# Side-chain requirements for a minibinder against a Solanum MD-2-related protein

The site posed a mixed chemical problem. Its strands and loops presented valine, leucine, isoleucine and proline side chains alongside lysine, arginine and aspartate, so a binder had to cover nonpolar surface while accommodating nearby charges. The target was an MD-2-related lipid-recognition domain-containing protein from Solanum, and the binder was a 71-residue minibinder that met it with two helices and a loop.

Target sequence: MRINSDPIEYIVDIENASSKPAVIYCTIGQDVFKRVVLPGVGPNYIDCPITPQGDNKITCDIDLIVLGKLHVHFDLFNFERDRNNCDDGHFCSWEIQEEGVCMGSKTDCKLFFMWNK

Starting binder: QNFFTEEELLQVLKILLEIEEDLKNNPNRNSPEIQMELKQTRSQIAMVIAMIKIARKRKKKKKKGKTKKGV

The two are predicted to dock like this:
Amino acid sequence: MRINSDPIEYIVDIENASSKPAVIYCTIGQDVFKRVVLPGVGPNYIDCPITPQGDNKITCDIDLIVLGKLHVHFDLFNFERDRNNCDDGHFCSWEIQEEGVCMGSKTDCKLFFMWNK
Amino acid sequence: QNFFTEEELLQVLKILLEIEEDLKNNPNRNSPEIQMELKQTRSQIAMVIAMIKIARKRKKKKKKGKTKKGV
């Protein structure tokens, strides 16, 4: 464990590539936040500091605002899962899509979570 | 393509107003980061209010047209 070093930080971007508004509810440690992610409006950056004492994750509930409401609950970021899967510079990109939420893009999706219908 | 119903827009507006209130009450609200988030949230609120006004005008036109044809 490194003591007195500068903190390591990951940056997560989540963009809405669907046709409907999305609402994200996220938790980082004890902090919660909520954001509306409108189609085509971005970037939406979320910083996750990495500490020995922390959970080192971002856990989110995402709703797509449609009739019948579509929902997913997942780790948007998890250091143990993602530390080797994000782009250079600790940058992780996610896309909200019509069928679910994707780490990456439609043509190169590394992780995918389907909406619960 | 991105047509939202008035009900959907009112739901989004309620959430945006909650977000704005939370940012205003943040102990670090004077930081550049929180001020930027607040500005962005307020821009989204204005956009959604404009969309609601359009949706209401569309409902008004439908009601007026139905009454005329029904008479």
């Amino acid at each position: 464990m490194r003591i007195n070093s500068d903190p390591i930080e990951y940056i997560v971007d989540i963009e809405n590539a669907s046709s409907k508004p999305a609402v994200i509810y996220c938790t980082i440690g004890q902090d919660v936040f909520k954001r509306v992610v409108l189609p085509g409006v971005g970037p939406n950056y979320i910083d996750c500091p990495i500490t020995p004492q922390g959970d080192n994750k971002i856990t989110c509930d995402i709703d797509l605002i449609v009739l019948g409401k579509l929902h997913v609950h997942f780790d948007l970021f998890n250091f143990e899962r993602d530390r080797n899967n994000c782009d250079d510079g600790h940058f992780c990109s996610w896309e909200i899509q019509e069928e679910g939420v994707c780490m990456g893009s439609k043509t190169d999706c590394k992780l995918f979570f389907m909406w619960n219908k | 393509q991105n047509f939202f119903t008035e009900e959907e827009l009112l739901q989004v507006l309620k959430i945006l107003l909650e977000i704005e209130e939370d940012l205003k009450n943040n102990p670090n609200r004077n930081s550049p980061e929180i001020q930027m988030e607040l500005k962005q949230t307020r821009s989204q609120i204005a956009m959604v209010i404009a969309m609601i006004k359009i949706a209401r005008k569309r409902k008004k036109k439908k009601k007026k047209g139905k009454t005329k044809k029904g008479v």

All structures and effects described here were computed, and none has experimental confirmation. Each candidate was made from, and compared with, the best design so far, called the template. All mutations were in the binder.

## Gln11→Leu and Gln44→Phe

Owing to Gln11→Leu and Gln44→Phe, the predicted complex weakened. Gln11, in the first helix, had rested against target Ile65, and Gln44, in the second, had hydrogen-bonded to the backbone of target Val36. The candidate had no reliable binding pose. Phenylalanine cannot make that bond and may have been too bulky, but neither mutation was tested alone.

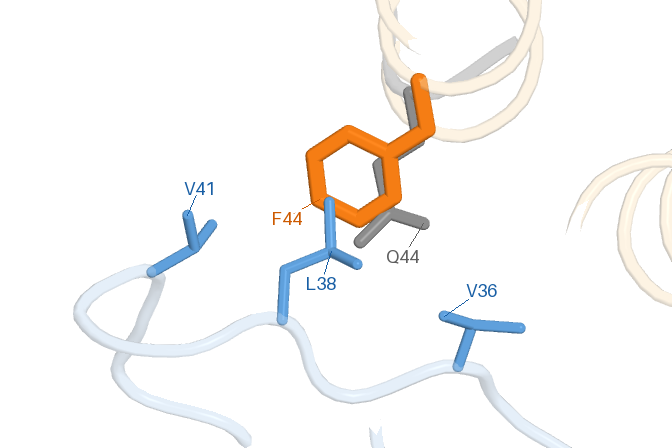
Gln44→Phe beside target Val36, Leu38 and Val41, with the old side chain gray, the new one orange and target residues blue. Dashes in these pictures mark polar contacts in a single prediction; the text goes by what most predictions agree on, which may be fewer bonds.

## Gln40→Arg

In the presence of Gln40→Arg, predicted binding appeared enhanced. Gln40, in the second helix, had made no lasting contact, whereas the arginine lay close to target Arg35. Like charges normally repel, but binder Glu37, already salt-bridged to Arg35, now also packed against it. That acid may have offset the repulsion, and guanidinium groups can stack. The candidate became the template.

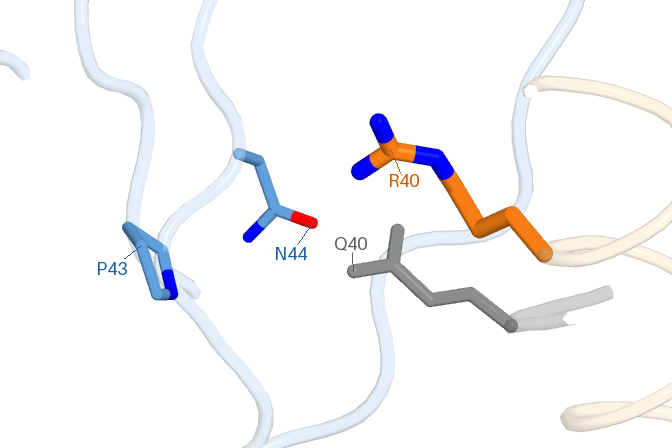
Gln40→Arg with target Pro43 and Asn44.

## Ile15→Tyr and Leu16→Arg

Relative to the template, the candidate with Ile15→Tyr and Leu16→Arg was predicted to bind far worse. These first-helix residues had covered target Val23 and Val36, respectively, and no dependable pose remained after their replacement. A large ring and a charge probably suited this nonpolar strand surface poorly, although their effects could not be separated.

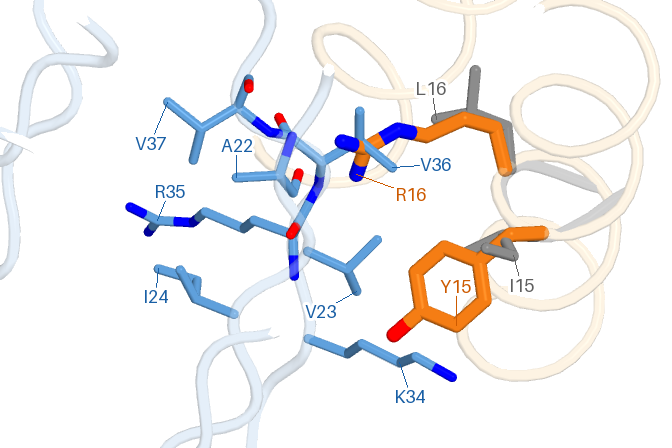
Ile15→Tyr and Leu16→Arg laid onto the template's pose, with target residues including Val23, Lys34, Arg35 and Val36.

## Glu8→Leu

With Glu8→Leu, predicted binding improved. Glu8, in the first helix, had lain against target Lys20 and formed a salt bridge with it. Leucine instead contacted target Pro21 and Ile65, while binder Phe4 also parted from Lys20. Burying nonpolar loop surface seemed to be worth more than an ion pair that had to compete with water. The mutation was carried forward.

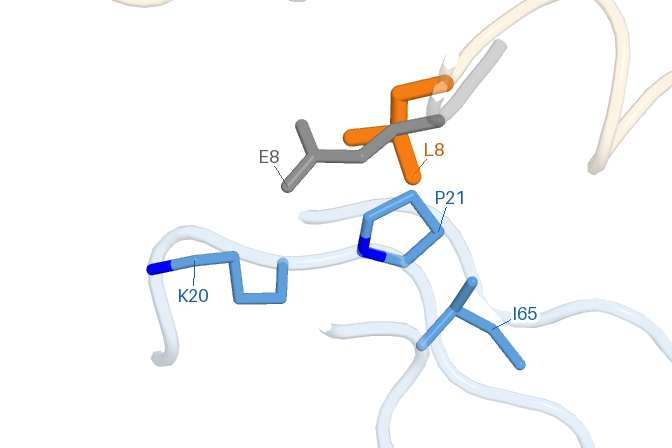
Glu8→Leu with target Lys20, Pro21 and Ile65.

## Phe4→Pro

The prediction for Phe4→Pro was a decrease in binding. From the loop before the first helix, Phe4 had spanned target Pro21 and Pro39, but proline reached only Pro21. Binder Leu8 left Pro21 and gained target Val66, and binder Val48 met target Leu38. These new contacts apparently did not make up for the aromatic ring, a favorable partner for prolines.

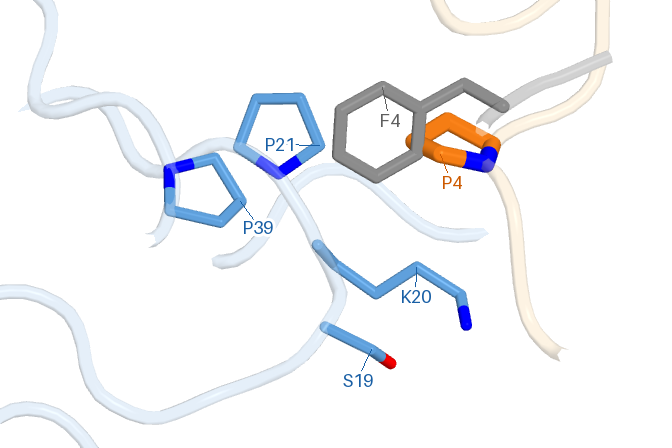
Phe4→Pro with target Ser19, Lys20, Pro21 and Pro39.

## Glu37→Trp

Owing to Glu37→Trp, the modelled complex weakened sharply. Glu37, in the second helix, had both packed against target Arg35 and paired with its charge. The tryptophan candidate could not be placed on the target with confidence. Loss of the salt bridge, the bulk of the indole, or both could have been responsible.

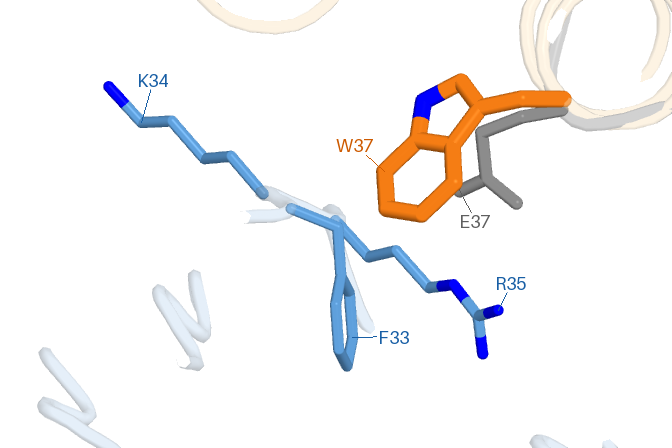
Glu37→Trp laid onto the template's pose, with target Phe33, Lys34 and Arg35.

## Glu37→Ser

In the presence of Glu37→Ser, computed binding appeared greatly diminished. Serine kept neither the salt bridge nor the packing with target Arg35, and binder Gln11 lost touch with target Ile65. Since a small neutral residue fared badly, as the large one had, the missing carboxylate was the likely common cause. Its absence may also have left binder Arg40 repelling Arg35.

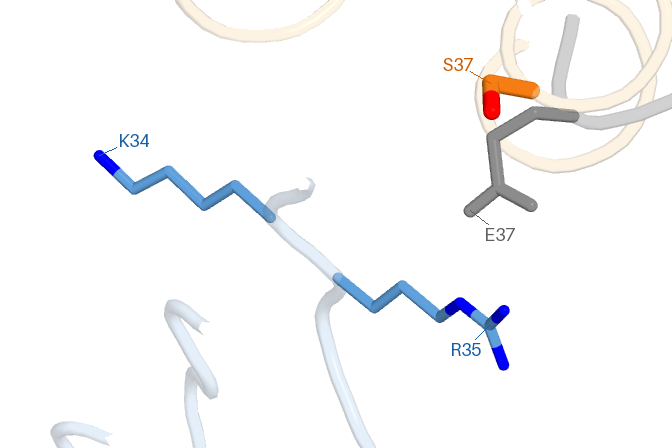
Glu37→Ser with target Lys34 and Arg35.

## Leu8→Asn

Relative to the template, the Leu8→Asn candidate was expected to bind worse. Asparagine gave up leucine's contacts with target Pro21 and Ile65 and touched Val66 instead. Binder Val12 picked up Ile65, and binder Arg40 hydrogen-bonded to the backbone of target Val36, without rescuing the candidate. A polar amide was probably poor cover for this hydrophobic patch.

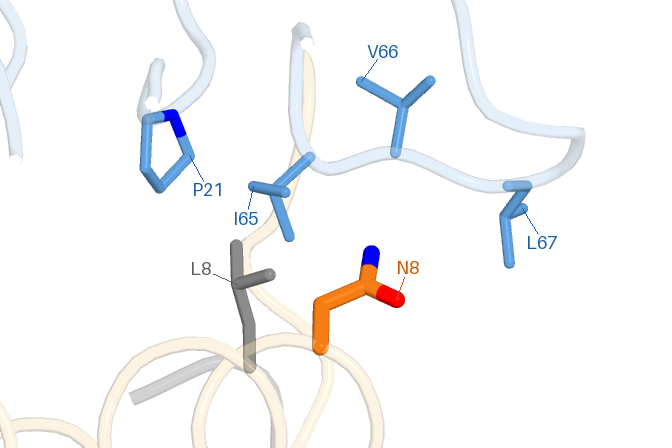
Leu8→Asn with target Pro21, Ile65, Val66 and Leu67.

## Phe4→Leu and Met47→Trp

With Phe4→Leu and Met47→Trp, predicted binding weakened greatly, and the pose shifted. Leu4 kept target Pro21 but exchanged Pro39 for Ile65. In the second helix, Met47 had touched target Val41, whereas Trp47 lay against Pro21 and Leu38. Binder Leu8 lost Pro21 and Gln11 lost Ile65.

The shifted binder also gained contacts: Val12 met target Ile65, Ile15 met target Lys34, and Glu18 formed a salt bridge with that lysine. The altered side-chain shapes may have forced a poorer overall fit, but neither mutation could be singled out.

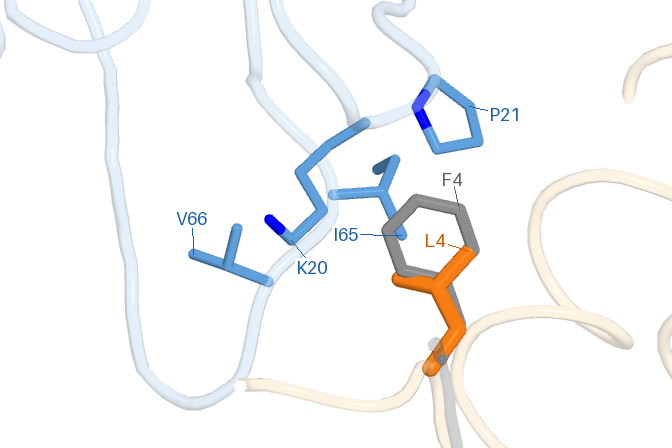
Phe4→Leu, with the old binder laid onto the new pose, beside target Lys20, Pro21, Ile65 and Val66.

## Phe3→His

For Phe3→His, predicted binding was essentially flat. Neither residue at this loop position engaged the target consistently, which probably explained the tolerance. Binder Gln11 again lost target Ile65, suggesting that this contact mattered little. The template was retained.

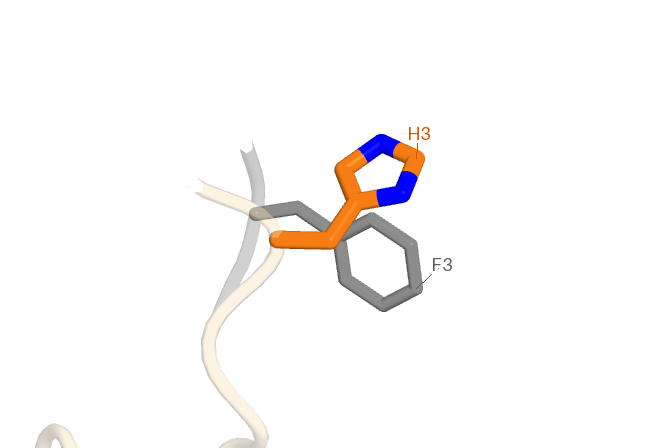
Phe3→His, with no target residue close enough to be drawn.

## Leu8→Asn and Glu33→Lys

Owing to Leu8→Asn and Glu33→Lys together, the computed complex weakened. Leucine's contacts with target Pro21 and Ile65 disappeared, and this time Asn8 found no stable partner. Position 33, in the second helix, made no persistent contact as either glutamate or lysine. Because Leu8→Asn alone had been unfavorable, it could account for the decline, leaving the effect of the lysine unresolved.

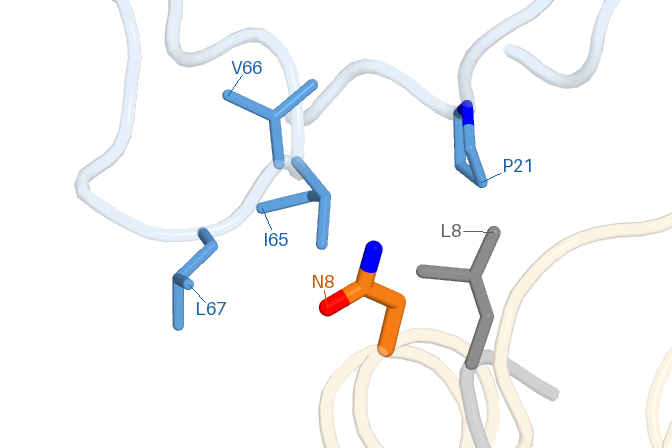
Leu8→Asn with target Pro21, Ile65, Val66 and Leu67.

## Glu37→Asp

In the presence of Glu37→Asp, modelled binding appeared diminished, though less severely than with serine or tryptophan. Aspartate preserved the salt bridge to target Arg35 but no longer packed against it, and binder Gln11 lost target Ile65. The series suggested that negative charge mattered most here, with glutamate's extra methylene allowing a closer fit.

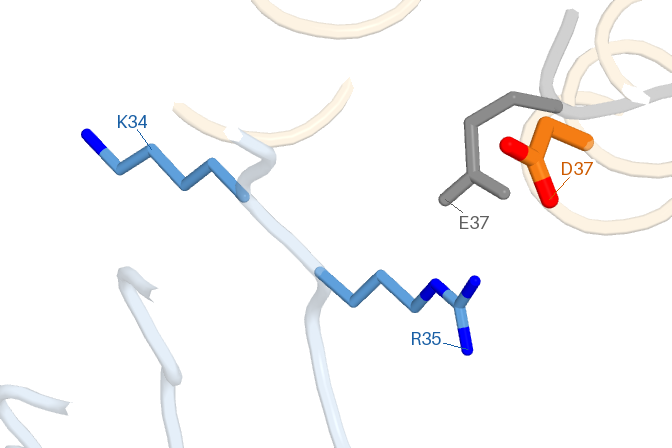
Glu37→Asp with target Lys34 and Arg35.

## Arg40→Lys

Relative to the template, the Arg40→Lys candidate was predicted to bind worse. Arg40 had packed against target Arg35 despite their like charges, whereas lysine, like the original glutamine, made no sustained contact. Positive charge alone therefore seemed insufficient. The benefit more plausibly came from arginine's reach and its flat guanidinium group.

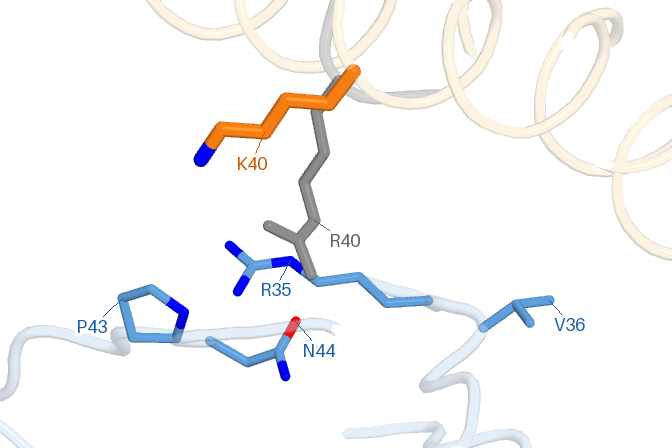
Arg40→Lys with target Arg35, Val36, Pro43 and Asn44.

## Ile15→Val and Glu37→Asp

With Ile15→Val and Glu37→Asp, computed binding weakened. Valine still touched target Val23, as isoleucine had, while aspartate again kept the salt bridge to target Arg35 without the packing. Glu37→Asp alone had caused a comparable decline, so the result did not establish whether the smaller residue at position 15 carried a cost.

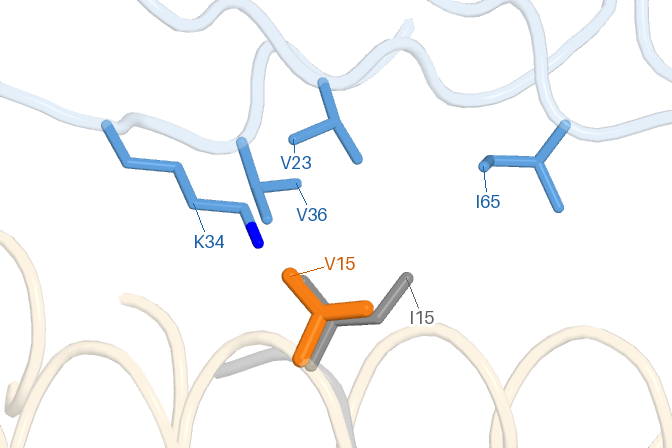
Ile15→Val with target Val23, Lys34, Val36 and Ile65.

## Ile19→Glu

For Ile19→Glu, predicted binding was down steeply. Ile19, in the first helix, had lain against target Lys34 and Arg35. Although an acid might seem a natural partner for them, the candidate yielded no trustworthy pose. Lysine and arginine have hydrocarbon stems, and isoleucine had probably been covering these, where a carboxylate would be costly to bury.

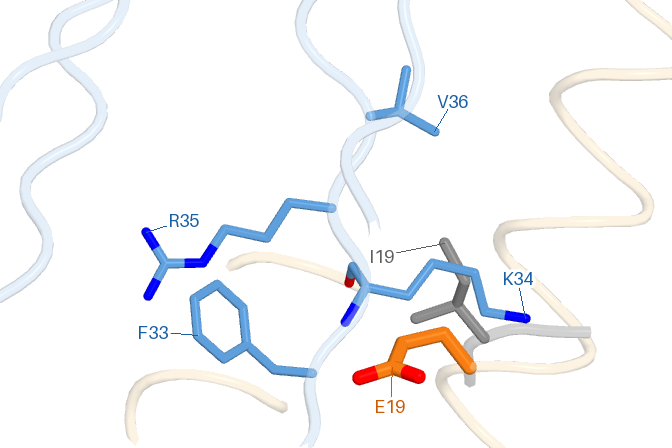
Ile19→Glu with target Phe33, Lys34, Arg35 and Val36.

## Leu16→Phe

Owing to Leu16→Phe, the predicted complex weakened drastically. Leu16 had rested on target Val36, and the phenylalanine candidate had no well-defined binding mode. Hydrophobicity was preserved, so size or shape was the likely problem. The rigid ring may not have fitted the space, a reading also consistent with the earlier candidate that carried a long arginine here.

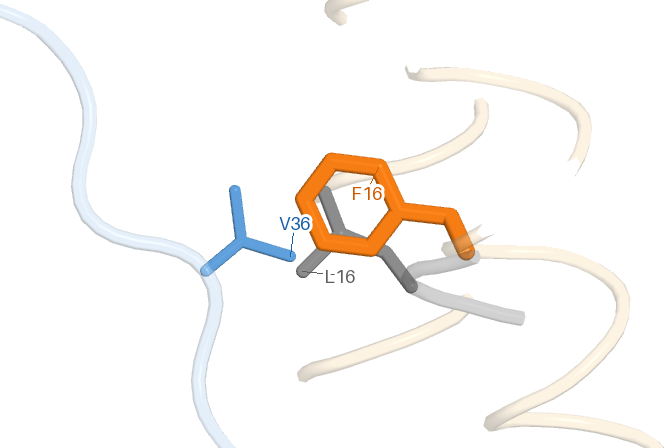
Leu16→Phe with target Val36.

## Glu33→Lys and Gln44→Thr

In the presence of Glu33→Lys and Gln44→Thr, predicted binding appeared enhanced. Glu33 had lacked a partner, whereas Lys33 formed a salt bridge with target Asp31. Thr44 gave up glutamine's hydrogen bond to the backbone of target Val36, but kept the packing on that residue and added Leu38. Binder Met47 and Val48 also settled against Leu38, while Gln11 lost target Ile65.

The compact threonine may have let the second helix approach more closely, which could explain why Lys33 found a partner here but not alongside Leu8→Asn. Neither mutation was isolated, so the credit belonged to the pair. Both entered the template.

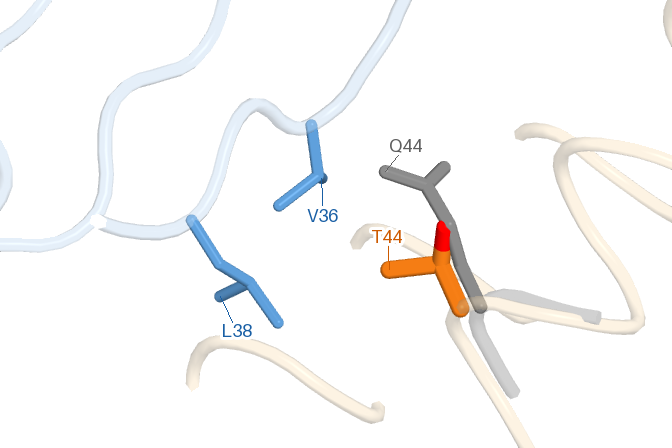
Gln44→Thr with target Val36 and Leu38.

## Leu10→Lys

Relative to the template, the Leu10→Lys candidate was expected to bind about the same. Although it belonged to the first helix, position 10 stayed clear of the target as either residue. That probably explained why replacing a hydrophobic side chain with a charged one mattered so little. The mutation was not kept.

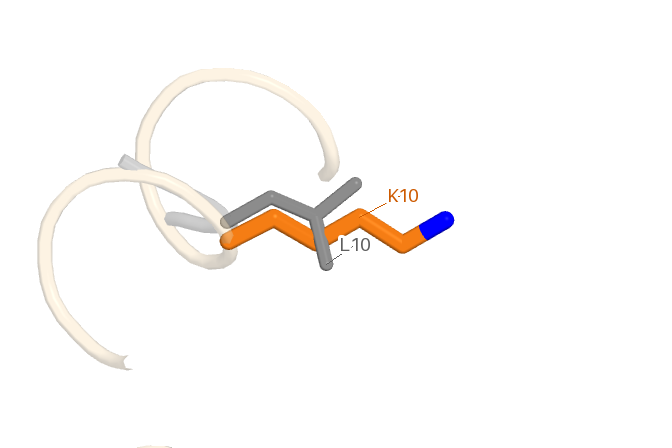
Leu10→Lys, with no target residue near enough to be drawn.

## Phe4→Pro in the updated template

With Phe4→Pro, predicted binding weakened in this background as well. Phenylalanine had covered target Pro21 and Pro39, while proline only grazed Pro21. Binder Val12 gained a contact with target Ile65, evidently too little to compensate. The repeated result supported a need for a side chain large enough to span both prolines.

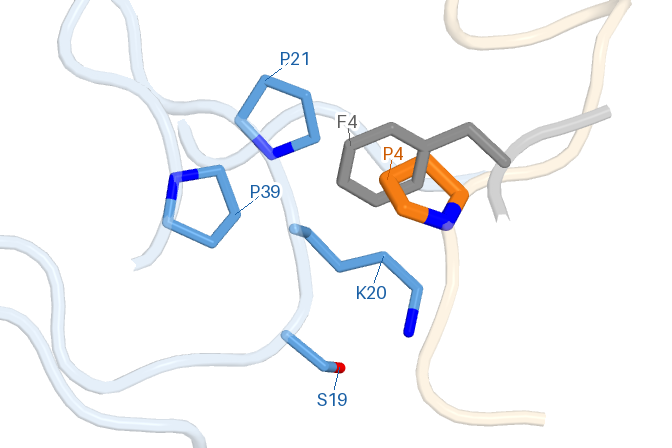
Phe4→Pro in the updated template, with target Ser19, Lys20, Pro21 and Pro39.

## The resulting design

The best design carried Glu8→Leu, Glu33→Lys, Gln40→Arg and Gln44→Thr. It was predicted to bind far better than the starting binder, and its interface was modelled with confidence.

Final binder: QNFFTEELLLQVLKILLEIEEDLKNNPNRNSPKIQMELKRTRSTIAMVIAMIKIARKRKKKKKKGKTKKGV

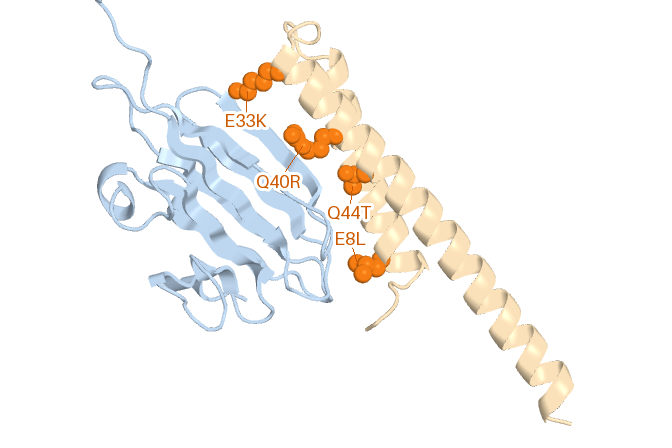
The whole final complex, with the target pale blue, the binder pale orange and side chains that differ from the start shown as orange spheres.

## What the predictions favored at this site

Along the binder's loop and first helix, the predictions favored closely fitted nonpolar side chains. These were aromatic Phe4 across target Pro21 and Pro39, Leu8 on Pro21 and Ile65, Leu16 on Val36, and Ile19 against Lys34 and Arg35. Binder Val12 on target Pro21 and Ile15 on target Val23 completed this face, although neither was varied alone.

On the second helix, the predictions favored a full-length glutamate at position 37 and an arginine at position 40, both against target Arg35. They also favored, as a pair, Lys33 opposite target Asp31 and a compact Thr44 against target Val36 and Leu38, with binder Met47 and Val48 joining the packing on Leu38. Binder positions 3 and 10 tolerated the polar replacements tried.

The changes to avoid, by these predictions, were proline at binder position 4, a polar residue at 8, a bulkier side chain at 16, an acid at 19, removal or shortening of the acid at 37, and lysine at 40. Large aromatics at 15, 44 and 47 were suspect, but appeared only alongside other mutations. Overall, the models favored snug aliphatic packing on the strands and loops, with charged groups placed where they could reach the tips of target Arg35 and Asp31.